# An Antibody Fv Against the Acidic Face of a Bacterial Carrier Protein

The surface that this antibody covers is built from helices and their adjoining loops. It is rich in aspartate and glutamate, with leucine, isoleucine and phenylalanine side chains set among the charges. It belongs to a bacterial carrier domain-containing protein, of which the sequence here may be a single domain.

Target sequence: MTEQEIRQILLDALENLFEIDVSQVSGSTHLYEDLEIDSIDAIDLIDHIKRQTGHKLQAEDFRAVRTIDDVVAAVLNKAEQV

Starting design: VH: QVQLQESGPGLVKPSETLSLTCTVSGFPVEYGKLHWVRQAPGKGLEWLGVIYGIRGAVYNTPFTSRLTISVDTSKNQFSLKLSSVTAADTAVYYCARGVRKVIGHWGQGTLVTVSS VL: EIVLTQSPDFQSVTPKEKVTITCRASQSVGKYLHWYQQKPDQSPKLLIKHASTLLSGIPSRFSGSGSGTDFTLTINSLEAEDAATYYCQQGESLPYTFGQGTKLEIK

In silico complex, binder last:
């Protein structure tokens, strides 16, 4: 699974689950401060990505995550452990 | 598009359990934040609680002993049970969906009257 | 819990005038303050989220401002269809709370 595919899954989730206008979202966009999602939203996002990618993602894999690029990198790291 | 529709009996006797169901279309109830809000006749809005899909619920403090919110994923519904009702529980009850920190989608509301 | 106090409780206004409704929170809610419009026998309709973000389909005459504890909803040129009750709601912390409401009527 490529970085581009993971990024697209993330952007689709932001739009479909959280009604975020993704035209303004960049890799440096902050999840909590810029997109104003909370910890419950983050759990839903992680679970959605886990189901879309098939990887064993857990909340601790995202503890230090702050930006869109951080999320993509965390998912890529788990995908490469196969 | 997200739609929510409340259903249940409009009349409940004092001391009995008020039971309402919200039928949801346009997103799965396994996700998100699913709220119940009520409004007594001529009064303001009162938040009752939220259920986080299948992850558990949080109730407003006055209702923690009487209120249960639950989901039925097979029917894409979530429900409210409020036990030991009195005339003070007479209100229009709304189910609603939260998006991030906002309650953005509301059902049409259903009036429940508590009367002998 | 965070108490929200709206002002005024009621206002009778002339069309095309500017209307200002305020909401004061008992403690900071950051920008997590939302405004709803409710017409008789209807459910609340979200107008503005996160203090100032106007929802799609809401007329541009509506605007919101503020952060922390003091917030304002403004209708810059009132239309007859804007007669309704307006509520502020905080989403900073559970339990979510609403202001007592501001009823606007048309003269």
């Amino acid at each position: 699974m490529t970085e581009q595919e993971i990024r697209q899954i993330l952007l689709d989730a932001l739009e479909n689950l959280f009604e975020i206008d993704v035209s303004q979202v960049s890799g440096s966009t902050h999840l909590y401060e810029d997109l104003e999602i909370d910890s419950i939203d983050a759990i839903d996002l992680i679970d959605h990505i886990k189901r879309q990618t098939g990887h064993k993602l857990q909340a601790e894999d995202f503890r230090a995550v702050r930006t869109i690029d951080d999320v993509v990198a965390a998912v890529l790291n788990k995908a490469e452990q196969v | 598009q997200v739609q929510l529709q409340e259903s249940g009996p409009g009349l409940v006797k004092p001391s009995e359990t008020l039971s309402l169901t919200c039928t949801v279309s346009g997103f799965p109830v396994e996700y998100g934040k699913l709220h119940w809000v009520r409004q007594a006749p001529g009064k303001g809005l009162e938040w009752l609680g939220v259920i986080y899909g299948i992850r558990g619920a949080v109730y407003n403090t006055p209702f923690t002993s009487r209120l249960t919110i639950s989901v039925d994923t097979s029917k894409n519904q979530f429900s409210l049970k409020l036990s030991s009702v009195t005339a003070a529980d007479t209100a229009v009850y709304y189910c609603a969906r939260g998006v991030r920190k906002v309650i953005g989608h509301w059902g049409q509301g259903t009036l429940v009257t508590v009367s002998s | 819990e965070i108490v929200l106090t709206q002002s005024p409780d009621f206002q009778s206004v002339t069309p095309k005038e500017k209307v200002t409704i305020t909401c004061r929170a008992s403690q900071s809610v950051g920008k997590y303050l939302h405004w709803y419009q409710q017409k008789p026998d209807q459910s609340p309709k979200l107008l503005i989220k996160h203090a100032s973000t106007l929802l799609s389909g809401i007329p541009s005459r509506f605007s919101g401002s503020g952060s922390g504890t003091d917030f304002t909803l403004t209708i810059n040129s009132l239309e007859a269809e804007d007669a309704a009750t307006y509520y502020c709601q905080q989403g900073e912390s559970l339990p979510y709370t609403f202001g007592q409401g501001t009823k606007l009527e048309i003269k």

The structures and binding effects described here are plausible, but all are computed predictions rather than measurements. Binder residues are labelled heavy or light, and numbering runs sequentially along each chain instead of following an antibody scheme.

In the starting model, CDR-H1 and CDR-H2 lie against the target helix bearing Ile40, Asp44 and Arg51. CDR-H3 reaches the target loops around Glu19 and Glu36, and the light chain also meets Glu36. Each trial alters the best design so far, called the incumbent, and is judged against it.

## CDR-H3 and the neighbouring light chain

Trial 1 combines heavy K101E with light G91S, and the pair is predicted to boost binding. Heavy Lys101 in CDR-H3 only grazes target Glu36 and Asp38, and its replacement makes no lasting contact. Light position 91, in CDR-L3, engages the target as neither glycine nor serine. Elsewhere, heavy Tyr31 now rests against target Arg51, and heavy His105 against target Glu19. The benefit may therefore be indirect, and it cannot be assigned to either substitution alone. Both are carried forward.

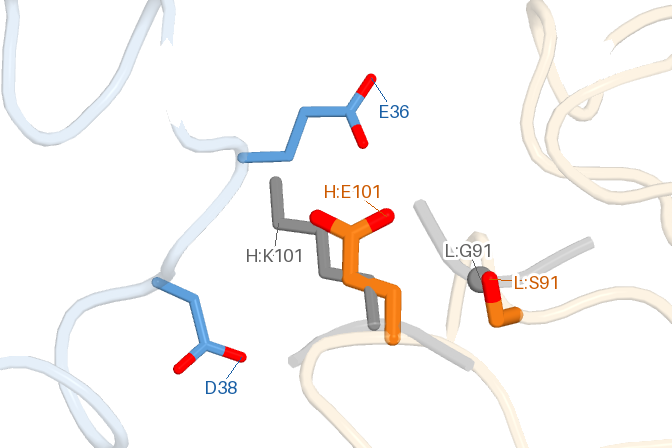
Heavy K101E and light G91S are shown with target Glu36 and Asp38, with old side chains in gray, new ones in orange and target residues in blue. These views use one predicted model apiece and draw its polar contacts as dashes; the text counts only contacts that most of the models share.

Trial 2 makes the substitution heavy G104K, and predicted binding is improved. The glycine in CDR-H3 has no stable contact, whereas lysine lies along target Glu19 and forms a salt bridge with it. Heavy Arg97 and His105 already engage this carboxylate, and an added positive charge probably complements it further. This variant becomes the incumbent.

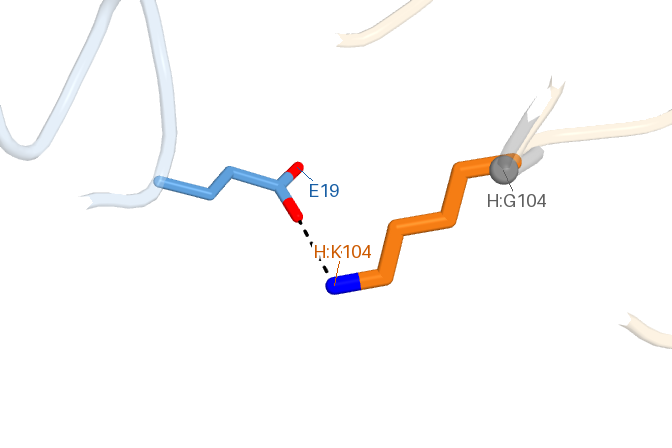
Heavy G104K is shown beside target Glu19.

Trial 3 pairs heavy K104R with light Y32R, leaving predicted binding essentially unchanged. Heavy Arg104 keeps the salt bridge to target Glu19, although neither it nor heavy His105 now packs against that residue. Light position 32 has no persistent contact in either the incumbent or the variant. The result is consistent with charge mattering more than exact shape at heavy 104. The incumbent stands.

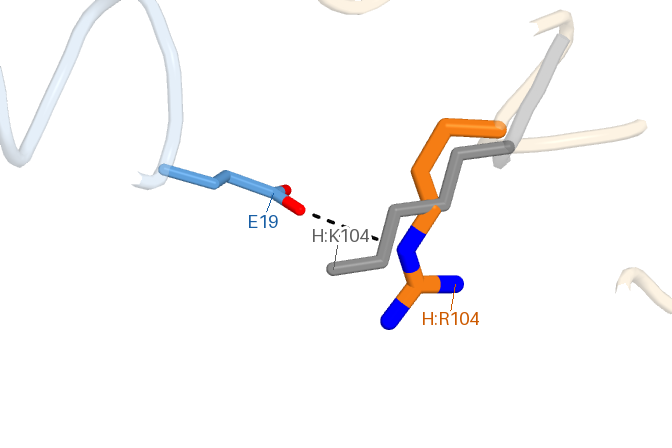
Heavy K104R is shown beside target Glu19.

In trial 4, light L55M is predicted to be neutral. Neither hydrophobic side chain holds a contact with the target from this CDR-L2 position. A salt bridge appears between light Lys49 and target Glu36, but it brings no evident advantage, and leucine is retained.

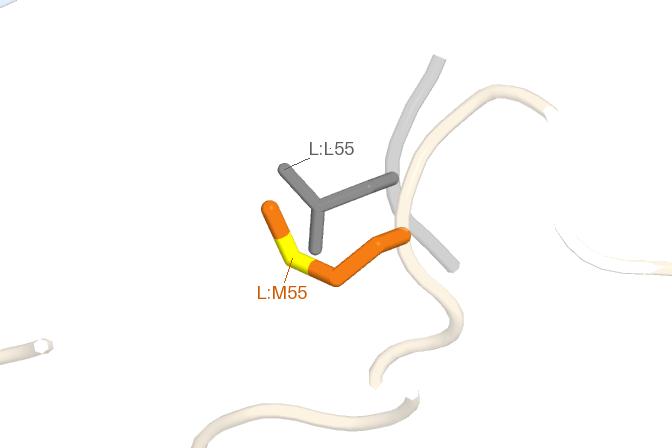
Light L55M is shown, with no target residue near enough to draw.

Heavy H105K, in trial 5, is predicted to diminish binding. The CDR-H3 histidine rests against target Glu19 and hydrogen-bonds to it, while lysine maintains neither interaction. A positive charge near an acidic patch is apparently not enough unless the side chain is also placed to meet its partner. Histidine stays.

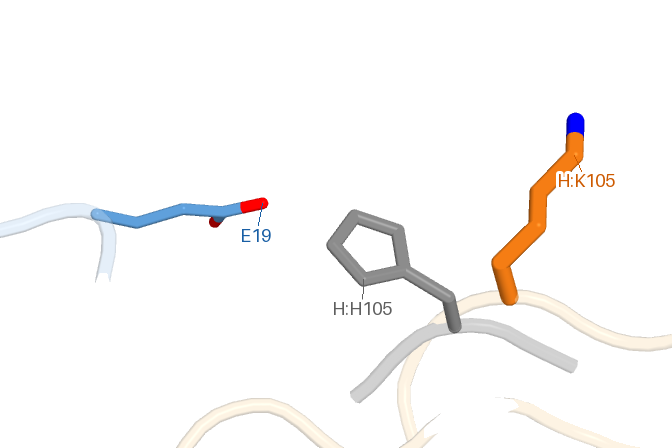
Heavy H105K is shown with target Glu19.

## CDR-H1 and the target helix

Trial 6 introduces heavy Y31K and heavy K33R together, and predicted binding is sharply reduced. In the incumbent, heavy Tyr31 lies across target Leu17, Asp44, Asp47, His48 and Arg51. Heavy Lys33 forms salt bridges with target Asp38 and Asp41 and leans on Ile40. The variant cannot be placed reliably on the target, so its contacts are unknown. Loss of the aromatic ring, a poor fit of the bulkier arginine, or both could be responsible. Neither substitution is kept.

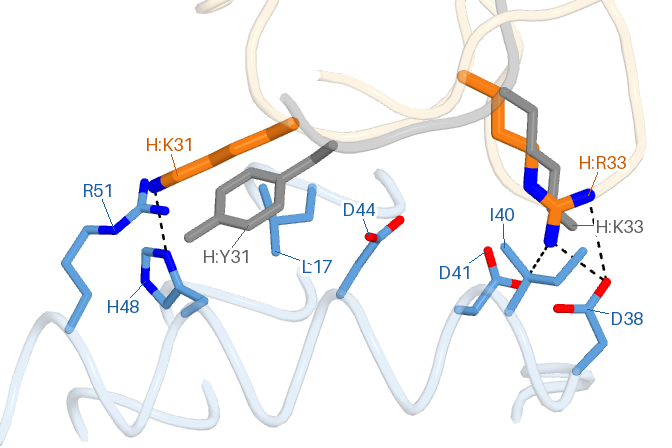
Heavy Y31K and K33R are shown with target Leu17, Asp38, Ile40, Asp41, Asp44, His48 and Arg51.

Trial 7 tests heavy Y31W, which is predicted to be deleterious. Tryptophan covers the same target residues as tyrosine and adds a hydrogen bond to target Asp47, so the contacts do not explain the decline. The larger ring may simply sit less comfortably. Tyrosine is retained.

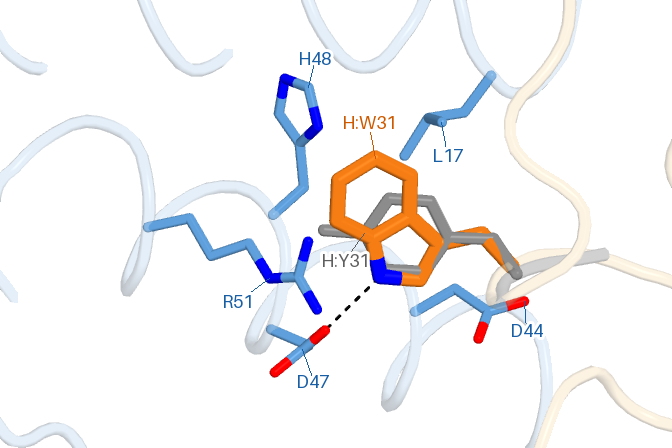
Heavy Y31W is shown among target Leu17, Asp44, Asp47, His48 and Arg51.

## Within and beside the CDR-H1 and CDR-H3 contacts

With heavy R100Q in trial 8, predicted binding is reduced. The CDR-H3 arginine hydrogen-bonds to the backbone of target Phe18 and Leu35 while lying against Phe18, Ile20 and Ile37, thereby spanning separate stretches of the target. Glutamine bonds to the backbone of target Leu35 and Glu36 but loses the link to Phe18 and the hydrophobic packing, probably because it is too short. Heavy His105 also ceases to pack against target Glu19. The incumbent is unchanged.

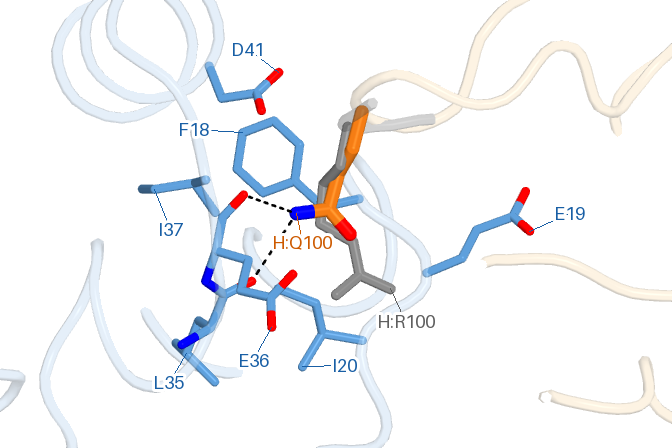
Heavy R100Q is shown with target Phe18, Ile20, Leu35, Glu36 and Ile37.

Trial 9 makes the substitution heavy L34W, which is predicted to be beneficial. Neither residue at this CDR-H1 position has a sustained contact with the target. Nearby, heavy Tyr31 gains a hydrogen bond to target Asp47 and gives up its packing against Leu17. One reasonable inference is that the larger side chain adjusts the loop from behind. Heavy Trp34 joins the incumbent.

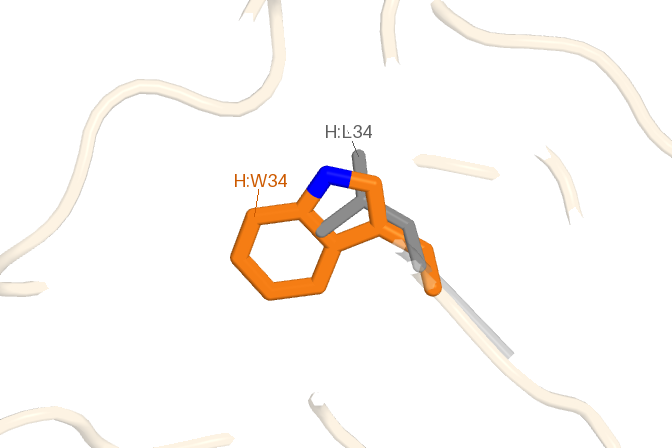
Heavy L34W is shown, with no target residue within drawing range.

Trial 10 combines heavy G32N and heavy R100N, a pairing predicted to diminish binding greatly. Heavy Asn32 preserves the backbone hydrogen bond to target Asp44 and adds a bond to the backbone of Leu17. Heavy Asn100, however, only brushes the site that arginine fills. Among other shifts, heavy Tyr31 loses its hold on target Asp47, heavy His105 loses its hydrogen bond to target Glu19, and heavy Glu101 approaches the like-charged target Asp38. Trial 8 makes the missing arginine a likely cause, though the two effects are not separated here. Both substitutions are discarded.

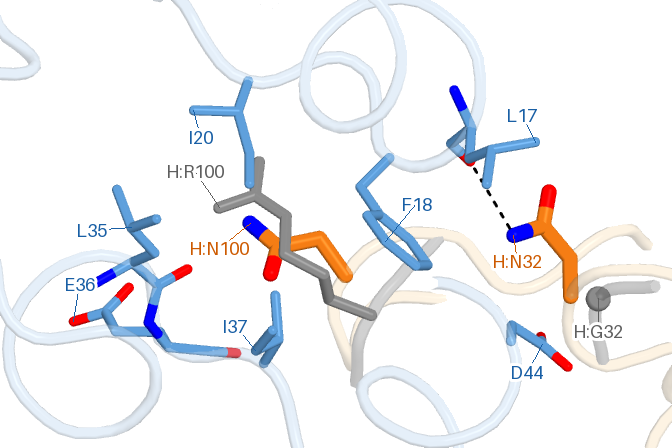
Heavy G32N and R100N are shown with target Leu17, Phe18, Ile20, Leu35, Glu36, Ile37 and Asp44.

## Around target Glu36

Trial 11 applies light L55M to the incumbent that now carries heavy Trp34, and predicted binding is unchanged. As before, neither leucine nor methionine engages the target, and light Lys49 gains a salt bridge to target Glu36. The substitution is not adopted.

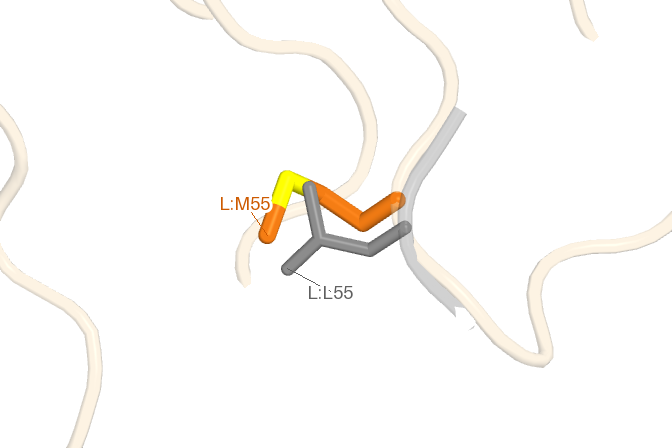
Light L55M is shown without target residues, none being close enough.

In trial 12, heavy E101V is predicted to be neutral. The glutamate sits near the like charge of target Glu36, whereas valine rests against target Asp38. Removing a repulsion might be expected to help, but a nonpolar group beside a carboxylate may carry its own cost. The position evidently does not require a negative charge, although heavy Glu101 remains in the incumbent.

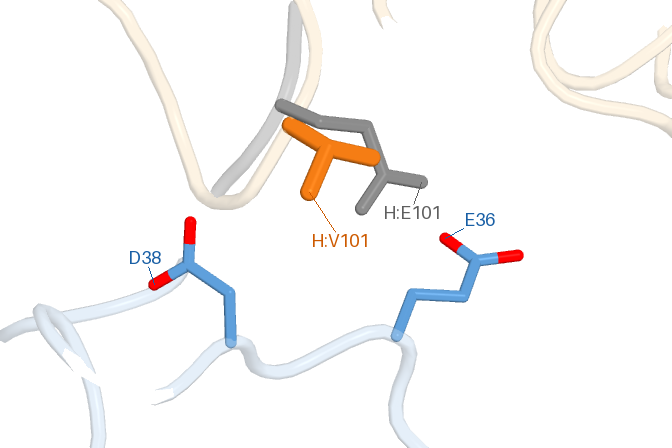
Heavy E101V is shown with target Glu36 and Asp38.

## The heavy-chain loops across the site

Trial 13 tests heavy Y52I, and predicted binding is greatly reduced. Both side chains at this CDR-H2 position touch target Ile40, so the contacts alone do not account for the difference. A flat ring may cover Ile40, or support the neighbouring loops, in a way that a branched aliphatic group cannot. Tyrosine stays.

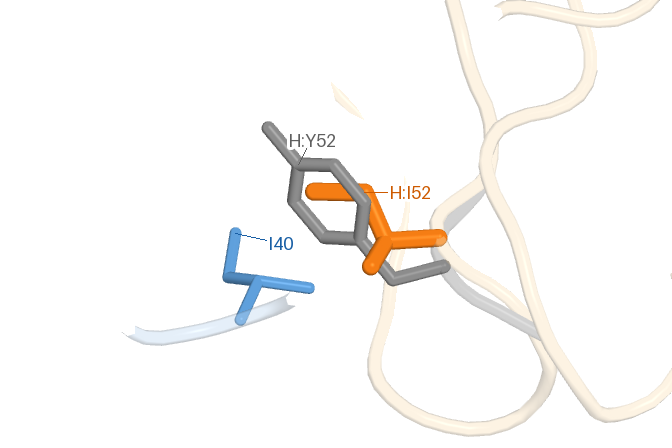
Heavy Y52I is shown beside target Ile40.

Heavy R100G, in trial 14, is predicted to be strongly deleterious. Glycine gives up the hydrogen bonds to the backbone of target Phe18 and Leu35, along with the packing against Phe18, Ile20, Glu36 and Ile37, and makes only glancing contacts. Heavy Tyr31 also loses its hydrogen bond to target Asp47. Together with the glutamine and asparagine variants, this suggests that the site needs both the reach of arginine and its hydrogen-bond donors. The incumbent stands.

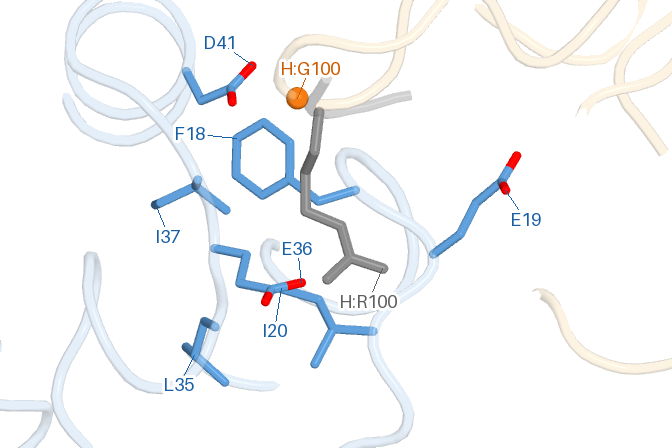
Heavy R100G is shown with target Phe18, Ile20, Leu35, Glu36, Ile37 and Asp41.

Trial 15 introduces heavy R97G, which is predicted to diminish binding severely. This CDR-H3 arginine forms a salt bridge with target Glu19 and a hydrogen bond to the backbone of Leu17, and glycine replaces neither. Packing is also lost between heavy Lys33 and target Ile40, and between heavy Arg100 and target Ile37. Heavy Arg97 may thus help to position its neighbours, and it is retained.

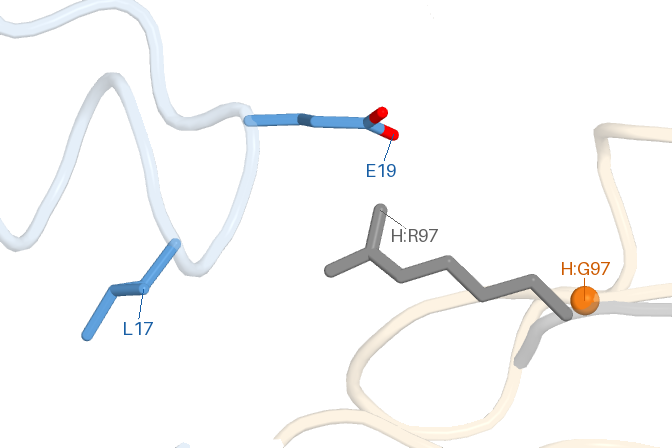
Heavy R97G is shown with target Leu17 and Glu19.

In trial 16, the substitution is heavy R55W, and predicted binding is reduced. Tryptophan preserves the contact from CDR-H2 to target Ile43 but cannot form the salt bridge that arginine makes with Asp44. Arginine probably suits this spot because it serves a nonpolar residue and an adjacent acid at once. The variant is set aside.

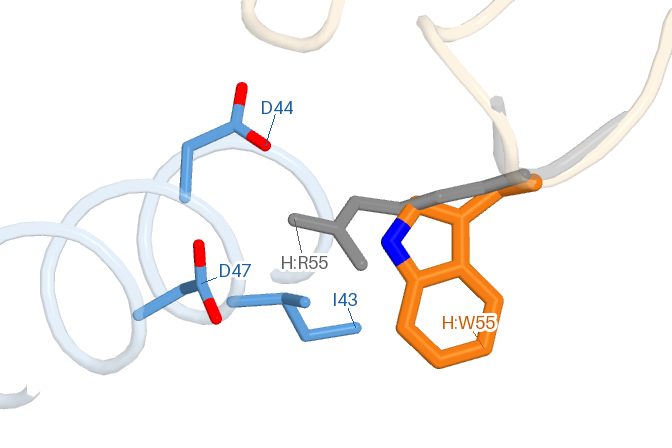
Heavy R55W is shown with target Ile43, Asp44 and Asp47.

Trial 17 tests heavy K33L, which is predicted to be highly deleterious. The CDR-H1 lysine pairs with target Asp38 and Asp41 while resting on Ile40. With leucine, no dependable model of the complex emerges. Leucine offers hydrocarbon but no charge, so loss of the salt bridges is the likely explanation. Lysine is kept.

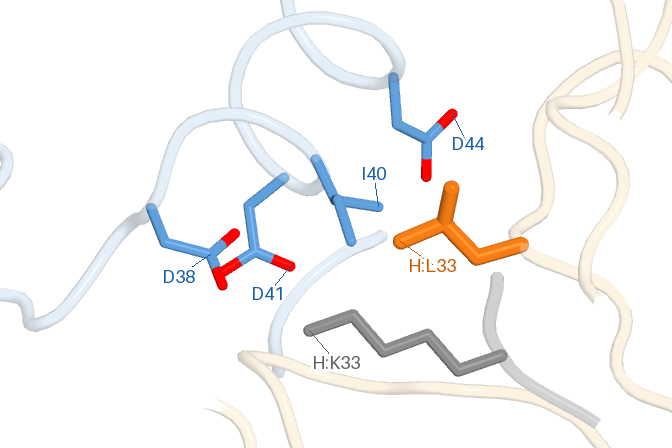
Heavy K33L is shown with target Asp38, Ile40, Asp41 and Asp44.

## The interface as a whole

The best design of the series is the incumbent established in trial 9. It carries heavy L34W, K101E and G104K together with light G91S. Its interface is modelled with confidence, and its predicted binding is greatly improved over that of the starting design.

Final design: VH: QVQLQESGPGLVKPSETLSLTCTVSGFPVEYGKWHWVRQAPGKGLEWLGVIYGIRGAVYNTPFTSRLTISVDTSKNQFSLKLSSVTAADTAVYYCARGVREVIKHWGQGTLVTVSS VL: EIVLTQSPDFQSVTPKEKVTITCRASQSVGKYLHWYQQKPDQSPKLLIKHASTLLSGIPSRFSGSGSGTDFTLTINSLEAEDAATYYCQQSESLPYTFGQGTKLEIK

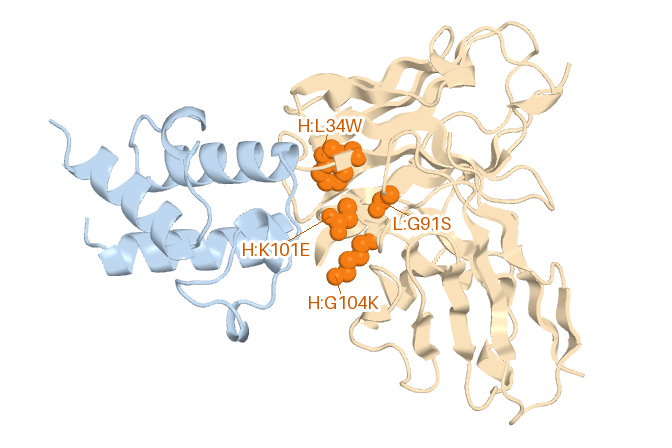
The final complex is shown with the target in pale blue, the binder in pale orange and the side chains that differ from the start as orange spheres.

The predictions favor a binder whose heavy chain places positive charges precisely against the target's acids. Heavy Lys33 serves target Asp38 and Asp41, and heavy Arg55 serves target Asp44. Target Glu19 is best met by heavy Arg97, heavy His105 and a basic residue at heavy 104. Heavy 100 calls for arginine, which can lie along the target's hydrophobic side chains and bond to its backbone.

Against the helix, the models favor tyrosine at heavy 31 and 52, with tryptophan at heavy 34 as a probable indirect support. Heavy 101 and light 32 and 55 appear more tolerant. The changes to avoid are shortening heavy Arg97 or Arg100, removing the charge at heavy 33 or 55, and exchanging the tyrosines for larger or aliphatic groups. Lysine at heavy 105 is also disfavored: even on this acidic surface, added positive charge is predicted to help only where it reaches a partner.